Changing a Nanobody Interface on an HMA Domain-Containing Protein

The target is an HMA domain-containing protein from Dyadobacter, and the binder is a nanobody.

Target sequence: MVEIFKTNVEKPNQARILINLIQLTFNGYAATFDLEDCDKVLRIKSADCEICAKSVIRVIRQSGFQAEILEDENQTTTLYSTKLSSLFQ
Starting nanobody, numbered sequentially: QVQLVESGGGLVQAGGSLRLSCAASGSTFSFDYMGWYRQAPGKQREVVATSYSGGRTKYADSVKGRFTISRDNDKNTVDLQMNNLKPEDTADYYCRASKLSYSGINYDYWGQGTQVTVSS

The two are predicted to dock like this:
């Protein structure tokens, strides 16, 4: 499962701290930031468990930053040749 | 070994169109992220368009409505259709692909770039 967040995290050392915090707080979550993105995107991946976006957002906010789910900017849903993964992401 | 190869760059008149393509070779896994960046002389590199696994897309404000990113996970390719090109779109365009492992390691790959020049 993958979830993607818009944030206001600017500095690489802050991002590293938050990655470690998320991975320690949530068993089985992996995290990375794309800080070159203007929305300072956070990507979270989990193999076996559902990603609780509210809890992730809460951890980010408790650390002094902002986060929200990244909305799709394409009005038309694109079908990929992948199986059921095209339904929800 | 993963390699990203861009194609489709060139010289075009303002108002014209180009289609950039990027193919990932040497990988049997799908990427969480495939996207396009650009860098004009004397400017910082900027994101142009991104495609995430699951189908979400994102565009820089300056290209919304003119550029369309599309992705084929079976072929590990990502394309950028660029319409109504402007001189300010002139830049080196770079493909990026990234995979976050379940163990928390992020693998990040960049292409060598393809030049797009938009003349007045």
């Amino acid at each position: 499962m993958v979830e993607i967040f818009k944030t206001n995290v600017e500095k690489p050392n802050q991002a590293r701290i938050l990655i470690n915090l998320i991975q320690l707080t949530f068993n089985g979550y992996a995290a990375t930031f794309d800080l070159e993105d203007c929305d300072k995107v956070l990507r979270i991946k989990s193999a076996d468990c559902e990603i609780c976006a509210k809890s992730v957002i809460r951890v980010i906010r408790q650390s002094g930053f902002q986060a929200e789910i990244l909305e799709d900017e394409n009005q038309t849903t694109t079908l990929y040749s992948t199986k059921l993964s095209s339904l929800f992401q | 070994q993963v390699q990203l190869v861009e194609s489709g760059g060139g010289l075009v008149q303002a108002g014209g169109s180009l289609r950039l393509s990027c193919a990932a070779s040497g990988s049997t896994f799908s990427f969480d992220y495939m996207g396009w960046y650009r860098q004009a002389p004397g400017k910082q590199r900027e994101v142009v368009a991104t495609s995430y696994s699951g189908g979400r897309t994102k565009y820089a404000d300056s290209v919304k409505g003119r550029f369309t990113i599309s992705r084929d996970n079976d072929k590990n390719t990502v394309d950028l259709q660029m319409n109504n090109l402007k001189p300010e779109d002139t830049a080196d365009y770079y493909c990026r692909a990234s995979k976050l492992s379940y163990s928390g390691i992020n693998y990040d790959y960049w292409g060598q770039g393809t030049q797009v020049t938009v003349s007045s």

All structures and binding effects described here come from a structure prediction model's assessment of the interface, and none has been tested by experiment.

1. The first variant carried two substitutions, D32Q in CDR1 and S98M in CDR3. In the template, the binder's Asp32 formed salt bridges with the target's Arg43 and Lys45, and Ser98 hydrogen-bonded to Arg43. The pair is predicted to bind much more weakly, so the template stayed as it was. The model gave no trustworthy placement for either new side chain. Glutamine has no charge to offer two basic residues, which may be part of the cause, but the two effects cannot be separated.

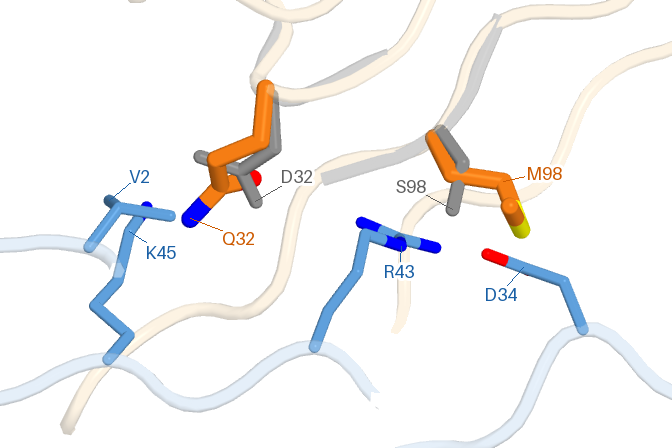
Close-up of D32Q and S98M laid onto the earlier design's pose, with the old side chains in gray, the new ones in orange and the target's Val2, Asp34, Arg43 and Lys45 in blue. In every panel, a dashed line is a polar contact in that particular model; the description keeps to bonds found in a majority of the models.

2. The next substitution was R96W, in CDR3. Arg96 made a salt bridge with the target's Asp34, while lying close to the like-charged Arg43. R96W is computed to be unfavorable, and Arg96 was retained. Trp96 found no lasting contact on the target, although the binder's Tyr33 now packed against Arg43 and its Val47 against Glu36. A neutral ring cannot replace the charge pairing with Asp34, which probably accounts for some of the deficit.

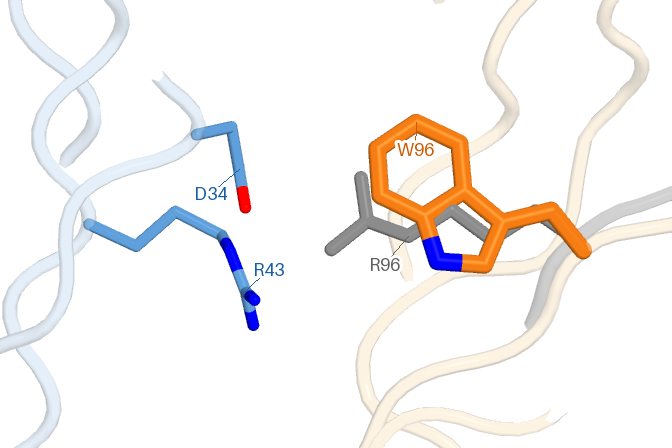
Close-up of R96W, with the target's Asp34 and Arg43.

3. This variant combined S51E in CDR2 with G104Y in CDR3. Ser51 had no consistent contact with the target, and Gly104 only grazed Gln23 and Ala30. Together the substitutions are predicted to bind more weakly, and neither was kept. Neither new residue was placed with confidence, so there are no contacts to explain the result. A tyrosine is far bulkier than a glycine, and crowding at position 104 is one possibility.

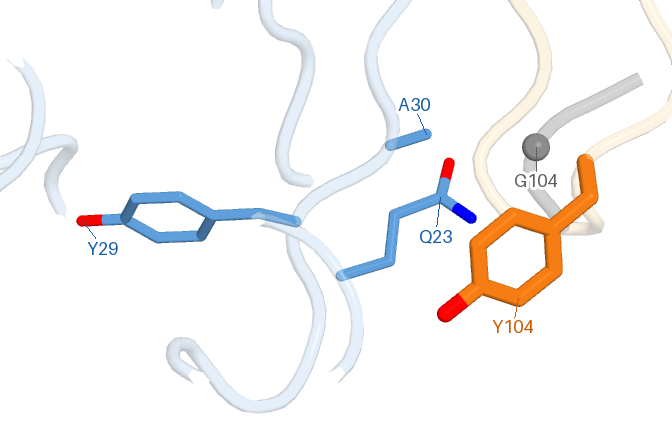
Close-up of G104Y laid onto the earlier design's pose, with the target's Gln23, Tyr29 and Ala30.

4. Here R56S in CDR2 was paired with Y102N in CDR3. Arg56 was heavily engaged: a salt bridge with the target's Glu3, packing on Ile4 and Asp72, and a side-chain hydrogen bond to the backbone of Leu70. Tyr102 packed on Lys45, Ser46 and Ala47. The variant is computed to be strongly unfavorable, and the template was unchanged. The model was unsure where either replacement sits. Serine is too short and uncharged to do the work of Arg56, a likely contributor, though the share owed to Y102N is unknown.

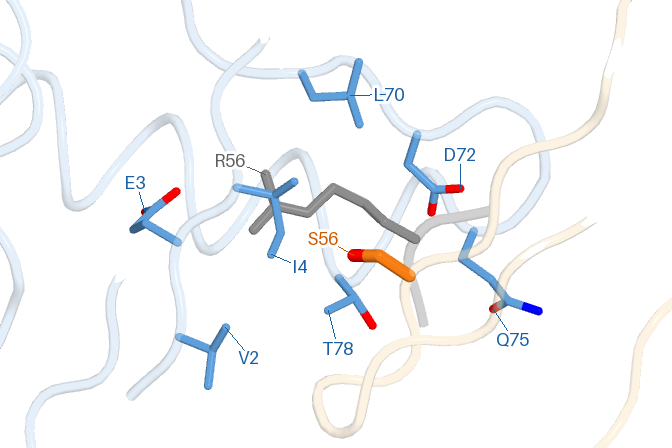
Close-up of R56S, with the target's Val2, Glu3, Ile4, Leu70, Asp72, Gln75 and Thr78.

5. S101N changed a CDR3 residue that made only a glancing contact with the target's Ala30. The variant is predicted to bind about as tightly as the template, which was left alone. Asn101 made the same glancing contact, while two contacts elsewhere disappeared: Val47 with Asp37, and Leu100 packing on Lys45. A polar side chain replaced another at the margin of the interface, which fits the small effect.

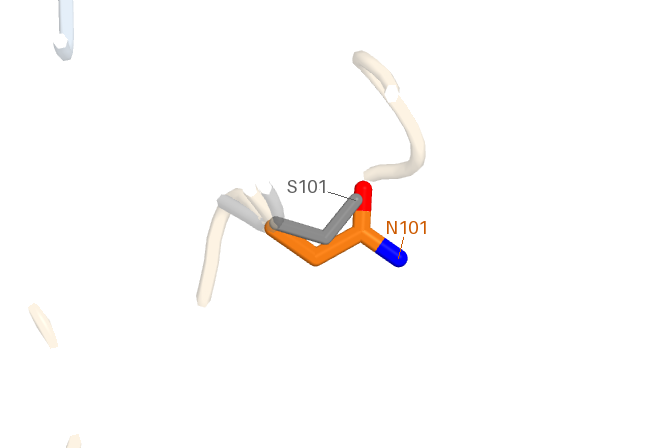
Close-up of S101N, where no target residue is close enough to be drawn.

6. K58R swapped one basic residue for another in CDR2. Lys58 formed salt bridges with the target's Asp37 and Asp39 and packed on both, as well as on Leu70 and Glu73. The predicted binding was essentially level with the template's, and Lys58 remained. Arg58 paired with Asp39 and Glu73 and packed on Leu70 and Glu73; nearby, Val47 reached Cys38 and Tyr52 hydrogen-bonded to Asp37. The positive charge was preserved beside an acidic patch, which probably explains the even result.

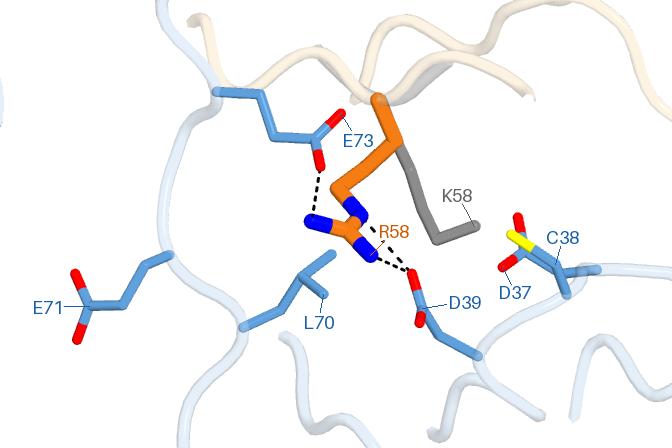
Close-up of K58R, with the target's Asp37, Cys38, Asp39, Leu70, Glu71 and Glu73.

7. Y102V, in CDR3, replaced the tyrosine that packed on the target's Lys45, Ser46 and Ala47. This substitution is computed to be neither favorable nor unfavorable, and it was not adopted. Val102 still packed on Lys45 and Ala47 but no longer on Ser46. A smaller hydrophobic side chain seems sufficient to cover most of this surface.

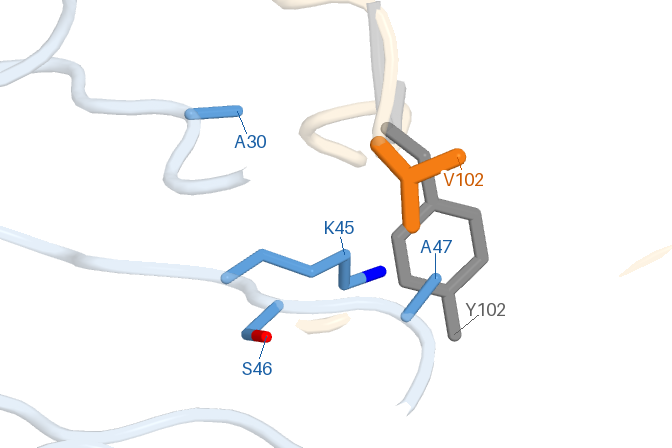
Close-up of Y102V, with the target's Ala30, Lys45, Ser46 and Ala47.

8. L100V shortened a CDR3 side chain by one carbon. Leu100 packed on the target's Ala30, Ala31, Thr32 and Lys45, and its backbone hydrogen-bonded to Lys45. The variant is predicted to bind far more weakly, so Leu100 stayed. No reliable position emerged for Val100. Its smaller side chain may fill the space over the two alanines less well.

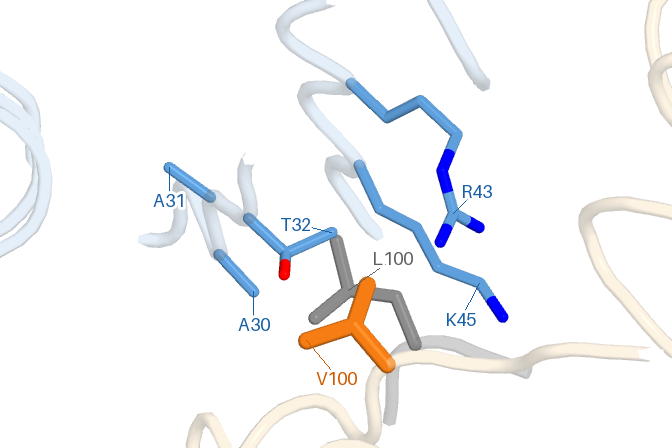
Close-up of L100V, with the target's Ala30, Ala31, Thr32, Arg43 and Lys45.

9. N106Y was also in CDR3. Asn106 packed on the target's Thr32 and hydrogen-bonded to Arg43. The substitution is computed to be unfavorable, and the template kept its asparagine. Tyr106 still packed on Thr32 but did not bond to Arg43. Tyr37 gained a hydrogen bond to Asp34, while Leu100 stopped packing on Lys45. The larger ring may be hard to accommodate here.

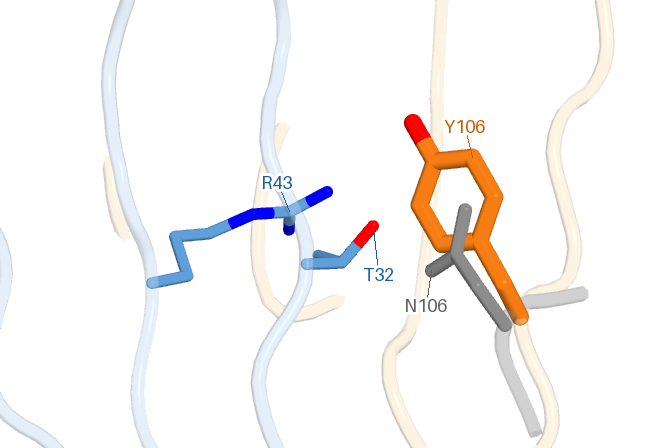
Close-up of N106Y, with the target's Thr32 and Arg43.

10. S98Y placed a large aromatic residue where CDR3's Ser98 had hydrogen-bonded to the target's Arg43. Predicted binding fell sharply, and Ser98 was kept. The model could not place Tyr98 with confidence. Size is the likeliest problem, since the ring is much bigger than serine's side chain.

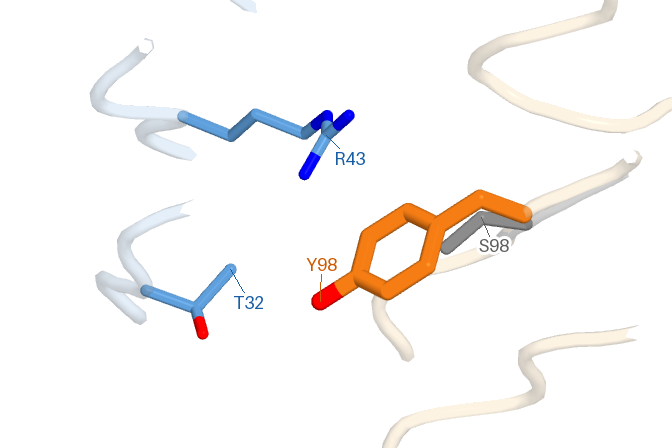
Close-up of S98Y, with the target's Thr32 and Arg43.

11. Y52P altered the CDR2 tyrosine that packed on the target's Ile4, Arg43 and Leu70. The variant is predicted to bind much more weakly and was set aside. Pro52 had no dependable placement. Proline lacks the aromatic ring that covered those three residues, and this is probably a large part of the loss.

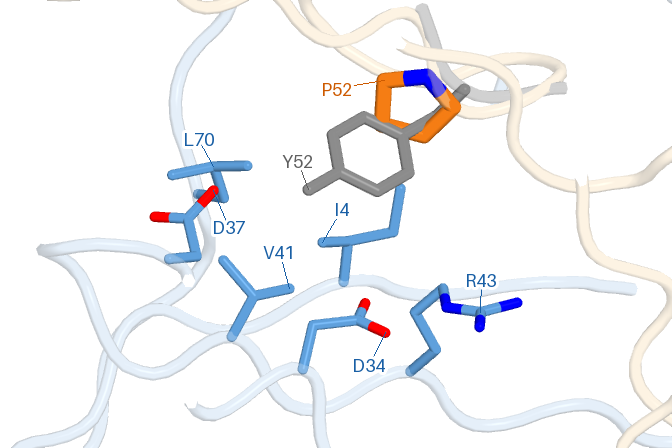
Close-up of Y52P laid onto the earlier design's pose, with the target's Ile4, Asp34, Asp37, Val41, Arg43 and Leu70.

12. Y33K was in CDR1, where Tyr33 brushed the target's Asp34 and Arg43. The variant is predicted to bind more tightly, and Y33K became part of the template. Lys33 packed on Asp34 and formed salt bridges with Asp34 and Asp37. Around it, Tyr37 hydrogen-bonded to Asp37, Arg96 paired with Glu36, and Lys58 exchanged its salt bridge with Asp37 for one with Glu73. A positive charge placed beside acidic residues is the likely source of the gain.

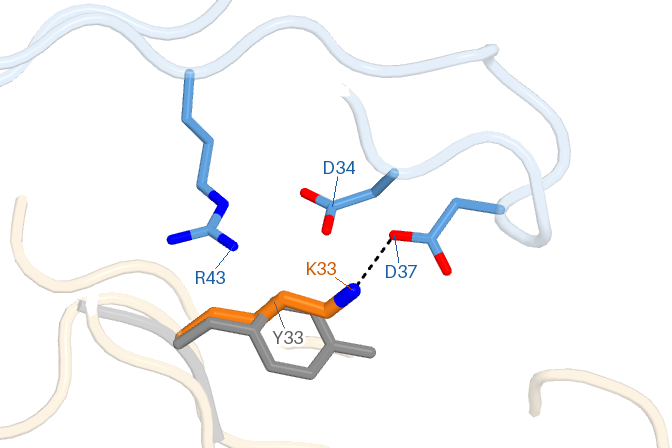
Close-up of Y33K, with the target's Asp34, Asp37 and Arg43.

13. Y52F and G55Q, both in CDR2, were made on the template now carrying Lys33. There Tyr52 packed on the target's Ile4, Val41, Arg43 and Leu70 and hydrogen-bonded to Asp37; Gly55 only skimmed Asp72. The pair is predicted to bind about as tightly as the template, and neither was taken up. Phe52 kept all four packing contacts without the hydrogen bond, and Gln55 lightly touched Asp72 and Asn74. Retention of the aromatic ring probably matters more than the lost hydroxyl.

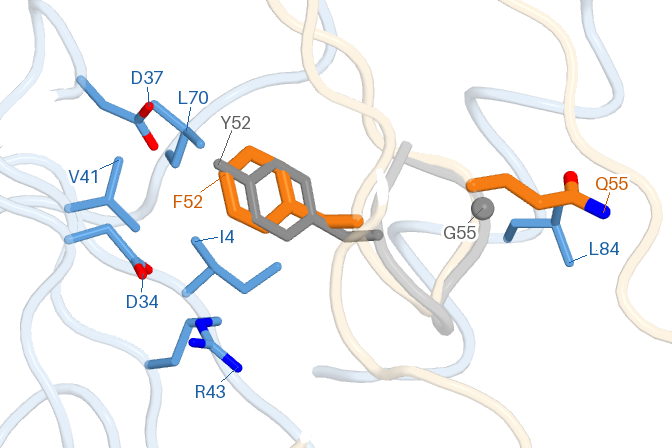
Close-up of Y52F and G55Q, with the target's Ile4, Asp34, Asp37, Val41, Arg43, Leu70 and Leu84.

14. G54N in CDR2 came with R96S in CDR3. Gly54 had no stable contact, while Arg96 formed a salt bridge with the target's Glu36. Together they are computed to be favorable, and both entered the template. Asn54 packed on Val2 and its side chain hydrogen-bonded to that residue's backbone; Ser96 touched nothing consistently. Lys33 lost its salt bridge with Asp37 and now lay near the like-charged Arg43. The new polar contact at Val2 may help, but the gain cannot be assigned to either substitution.

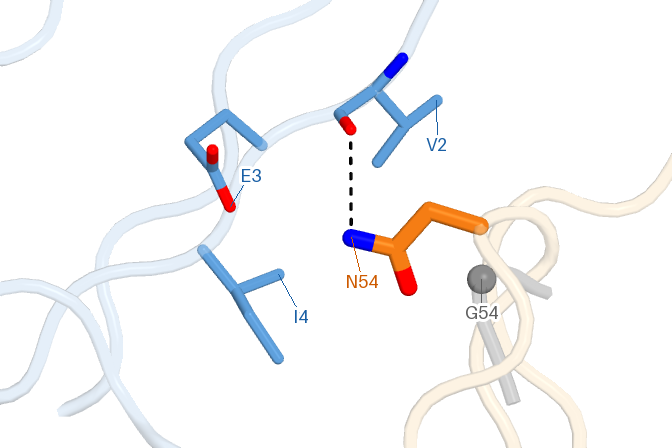
Close-up of G54N, with the target's Val2, Glu3 and Ile4.

15. L100V returned, this time with G104L, also in CDR3. Leu100 still packed on the target's Ala30, Ala31, Thr32 and Lys45, with its backbone bonded to Lys45; Gly104 lightly touched Gln23, Ala30 and Ala31. The variant is predicted to bind far more weakly, and the template did not change. Val100 kept the packing and added Arg43, but lost the backbone hydrogen bond. Leu104 brushed Ile19, Asn20 and Gln23, and Tyr102 moved from Lys45 and Ser46 to Tyr29 and Ala30. The bulkier residue at 104 may have helped displace the loop, though the two substitutions cannot be untangled.

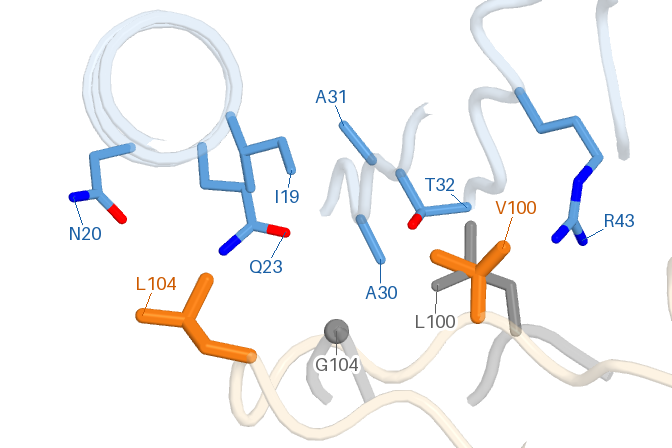
Close-up of L100V and G104L, with the target's Ile19, Asn20, Gln23, Ala30, Ala31, Thr32 and Arg43.

16. N54A in CDR2 was joined by N106V in CDR3. Asn54 packed on the target's Val2 and hydrogen-bonded to its backbone; Asn106 packed on Thr32 and hydrogen-bonded to Arg43. Predicted binding was practically unchanged, and both asparagines stayed. Ala54 and Val106 retained the packing but not the hydrogen bonds, while Ser98 picked up a bond to Arg43. Preserved packing may have offset the lost polar contacts.

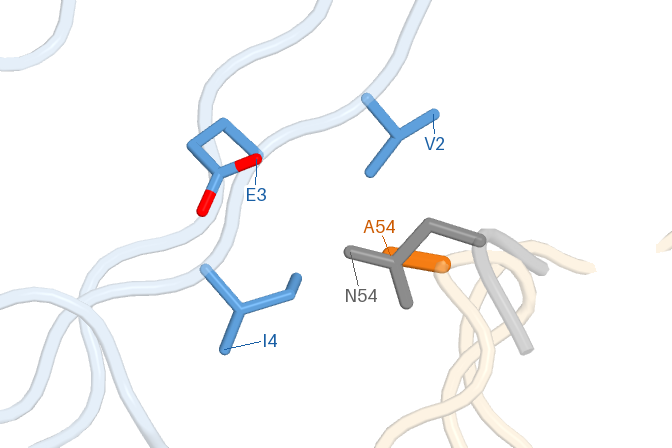
Close-up of N54A, with the target's Val2, Glu3 and Ile4.

17. Y52S replaced the CDR2 tyrosine, which in this template packed on the target's Ile4 and Arg43. The substitution is computed to be highly unfavorable and was not carried forward. Ser52 could not be placed reliably. Serine is small and has no ring to cover Ile4 and Arg43, the probable reason.

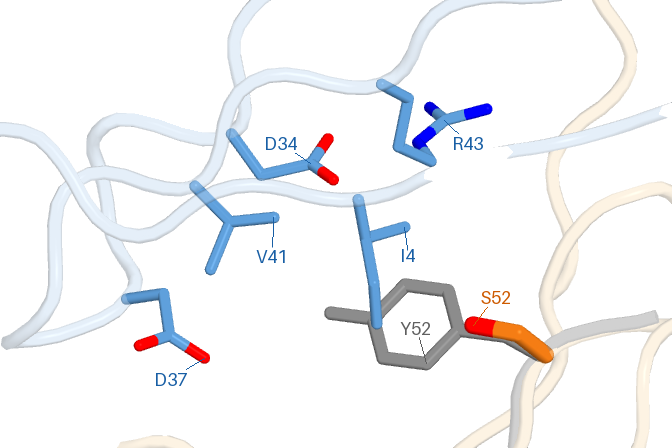
Close-up of Y52S laid onto the earlier design's pose, with the target's Ile4, Asp34, Asp37, Val41 and Arg43.

18. Y52F and Y59F removed two hydroxyls from CDR2. Tyr52 packed on the target's Ile4 and Arg43, and Tyr59 hydrogen-bonded to Glu73 through its backbone. The variant is predicted to bind with much the same strength as the template, which kept both tyrosines. Phe52 packed on Ile4, Arg43 and Val41, and Phe59 kept its backbone bond. Both rings survived, which likely explains the lack of change.

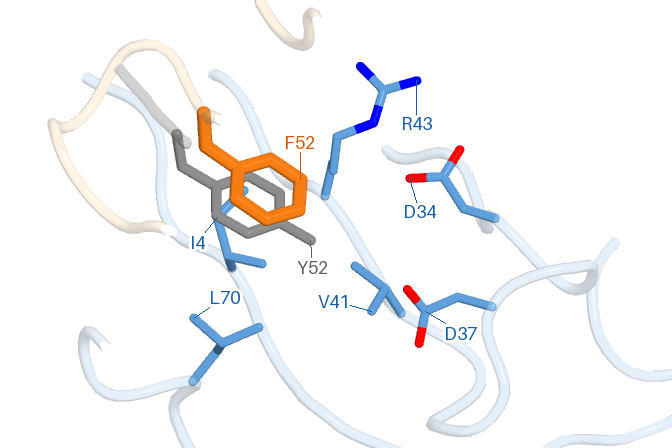
Close-up of Y52F, with the target's Ile4, Asp34, Asp37, Val41, Arg43 and Leu70.

19. R56K exchanged one basic CDR2 residue for another. Arg56 had a salt bridge with the target's Glu3, packing on Ile4 and Asp72, and a side-chain hydrogen bond to the backbone of Leu70. The variant is predicted to bind more tightly, and R56K was adopted. Lys56 reproduced every one of those contacts; the only addition was Lys58 packing on Val41. The contacts therefore do not really explain the improvement.

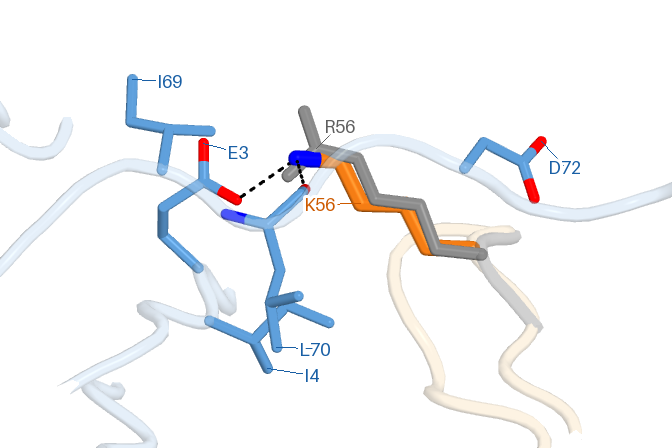
Close-up of R56K, with the target's Glu3, Ile4, Ile69, Leu70 and Asp72.

The best design overall was this last one, which carries Y33K, G54N, R96S and R56K and is predicted to bind far more tightly than the starting nanobody.

Final nanobody: QVQLVESGGGLVQAGGSLRLSCAASGSTFSFDKMGWYRQAPGKQREVVATSYSNGKTKYADSVKGRFTISRDNDKNTVDLQMNNLKPEDTADYYCSASKLSYSGINYDYWGQGTQVTVSS

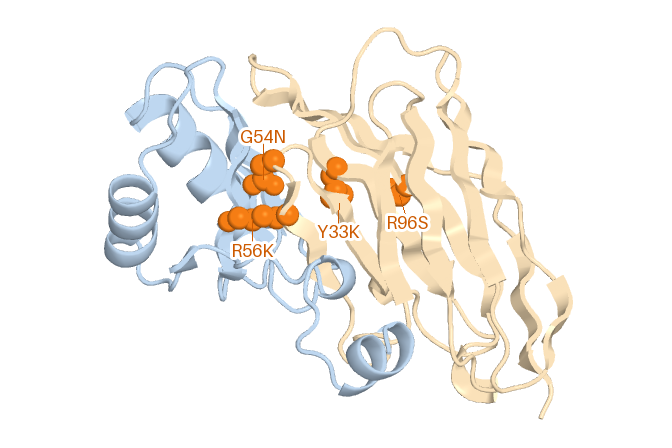
The whole final complex, with the target in pale blue, the binder in pale orange and the side chains that differ from the start shown as orange spheres.

What this target wants from a binder, as far as the predictions show, is charge matched to its acidic and basic patches around a well-packed center. They favor basic residues facing the acidic ones: lysine at 33 beside Asp34, lysine or arginine at 58 near Asp37, Asp39 and Glu73, and a long basic side chain at 56 reaching Glu3, with lysine preferred over arginine. Serine at 56 did badly, but only alongside Y102N. Asp32 faces Arg43 and Lys45, where an acid makes sense, though its replacement was tried only together with S98M.

For packing, the predictions favor an aromatic residue at 52, over Ile4 and Arg43: phenylalanine matched tyrosine in two combined variants, while proline and serine were much worse. They favor leucine at 100, against Ala30, Ala31 and Thr32; valine failed there alone and again with G104L. Position 102 tolerates valine.

The predictions advise against bulk at 98, where tyrosine did very poorly, and at 106, where tyrosine was unfavorable but valine, paired with N54A, was tolerated. Larger residues at 104 appeared only in unfavorable pairs, so glycine is the cautious choice. Asparagine at 54 can reach Val2, but alanine paired with N106V did equally well, so its hydrogen bond may not be essential. Position 96 is unsettled: tryptophan was unfavorable, whereas serine was acceptable alongside G54N.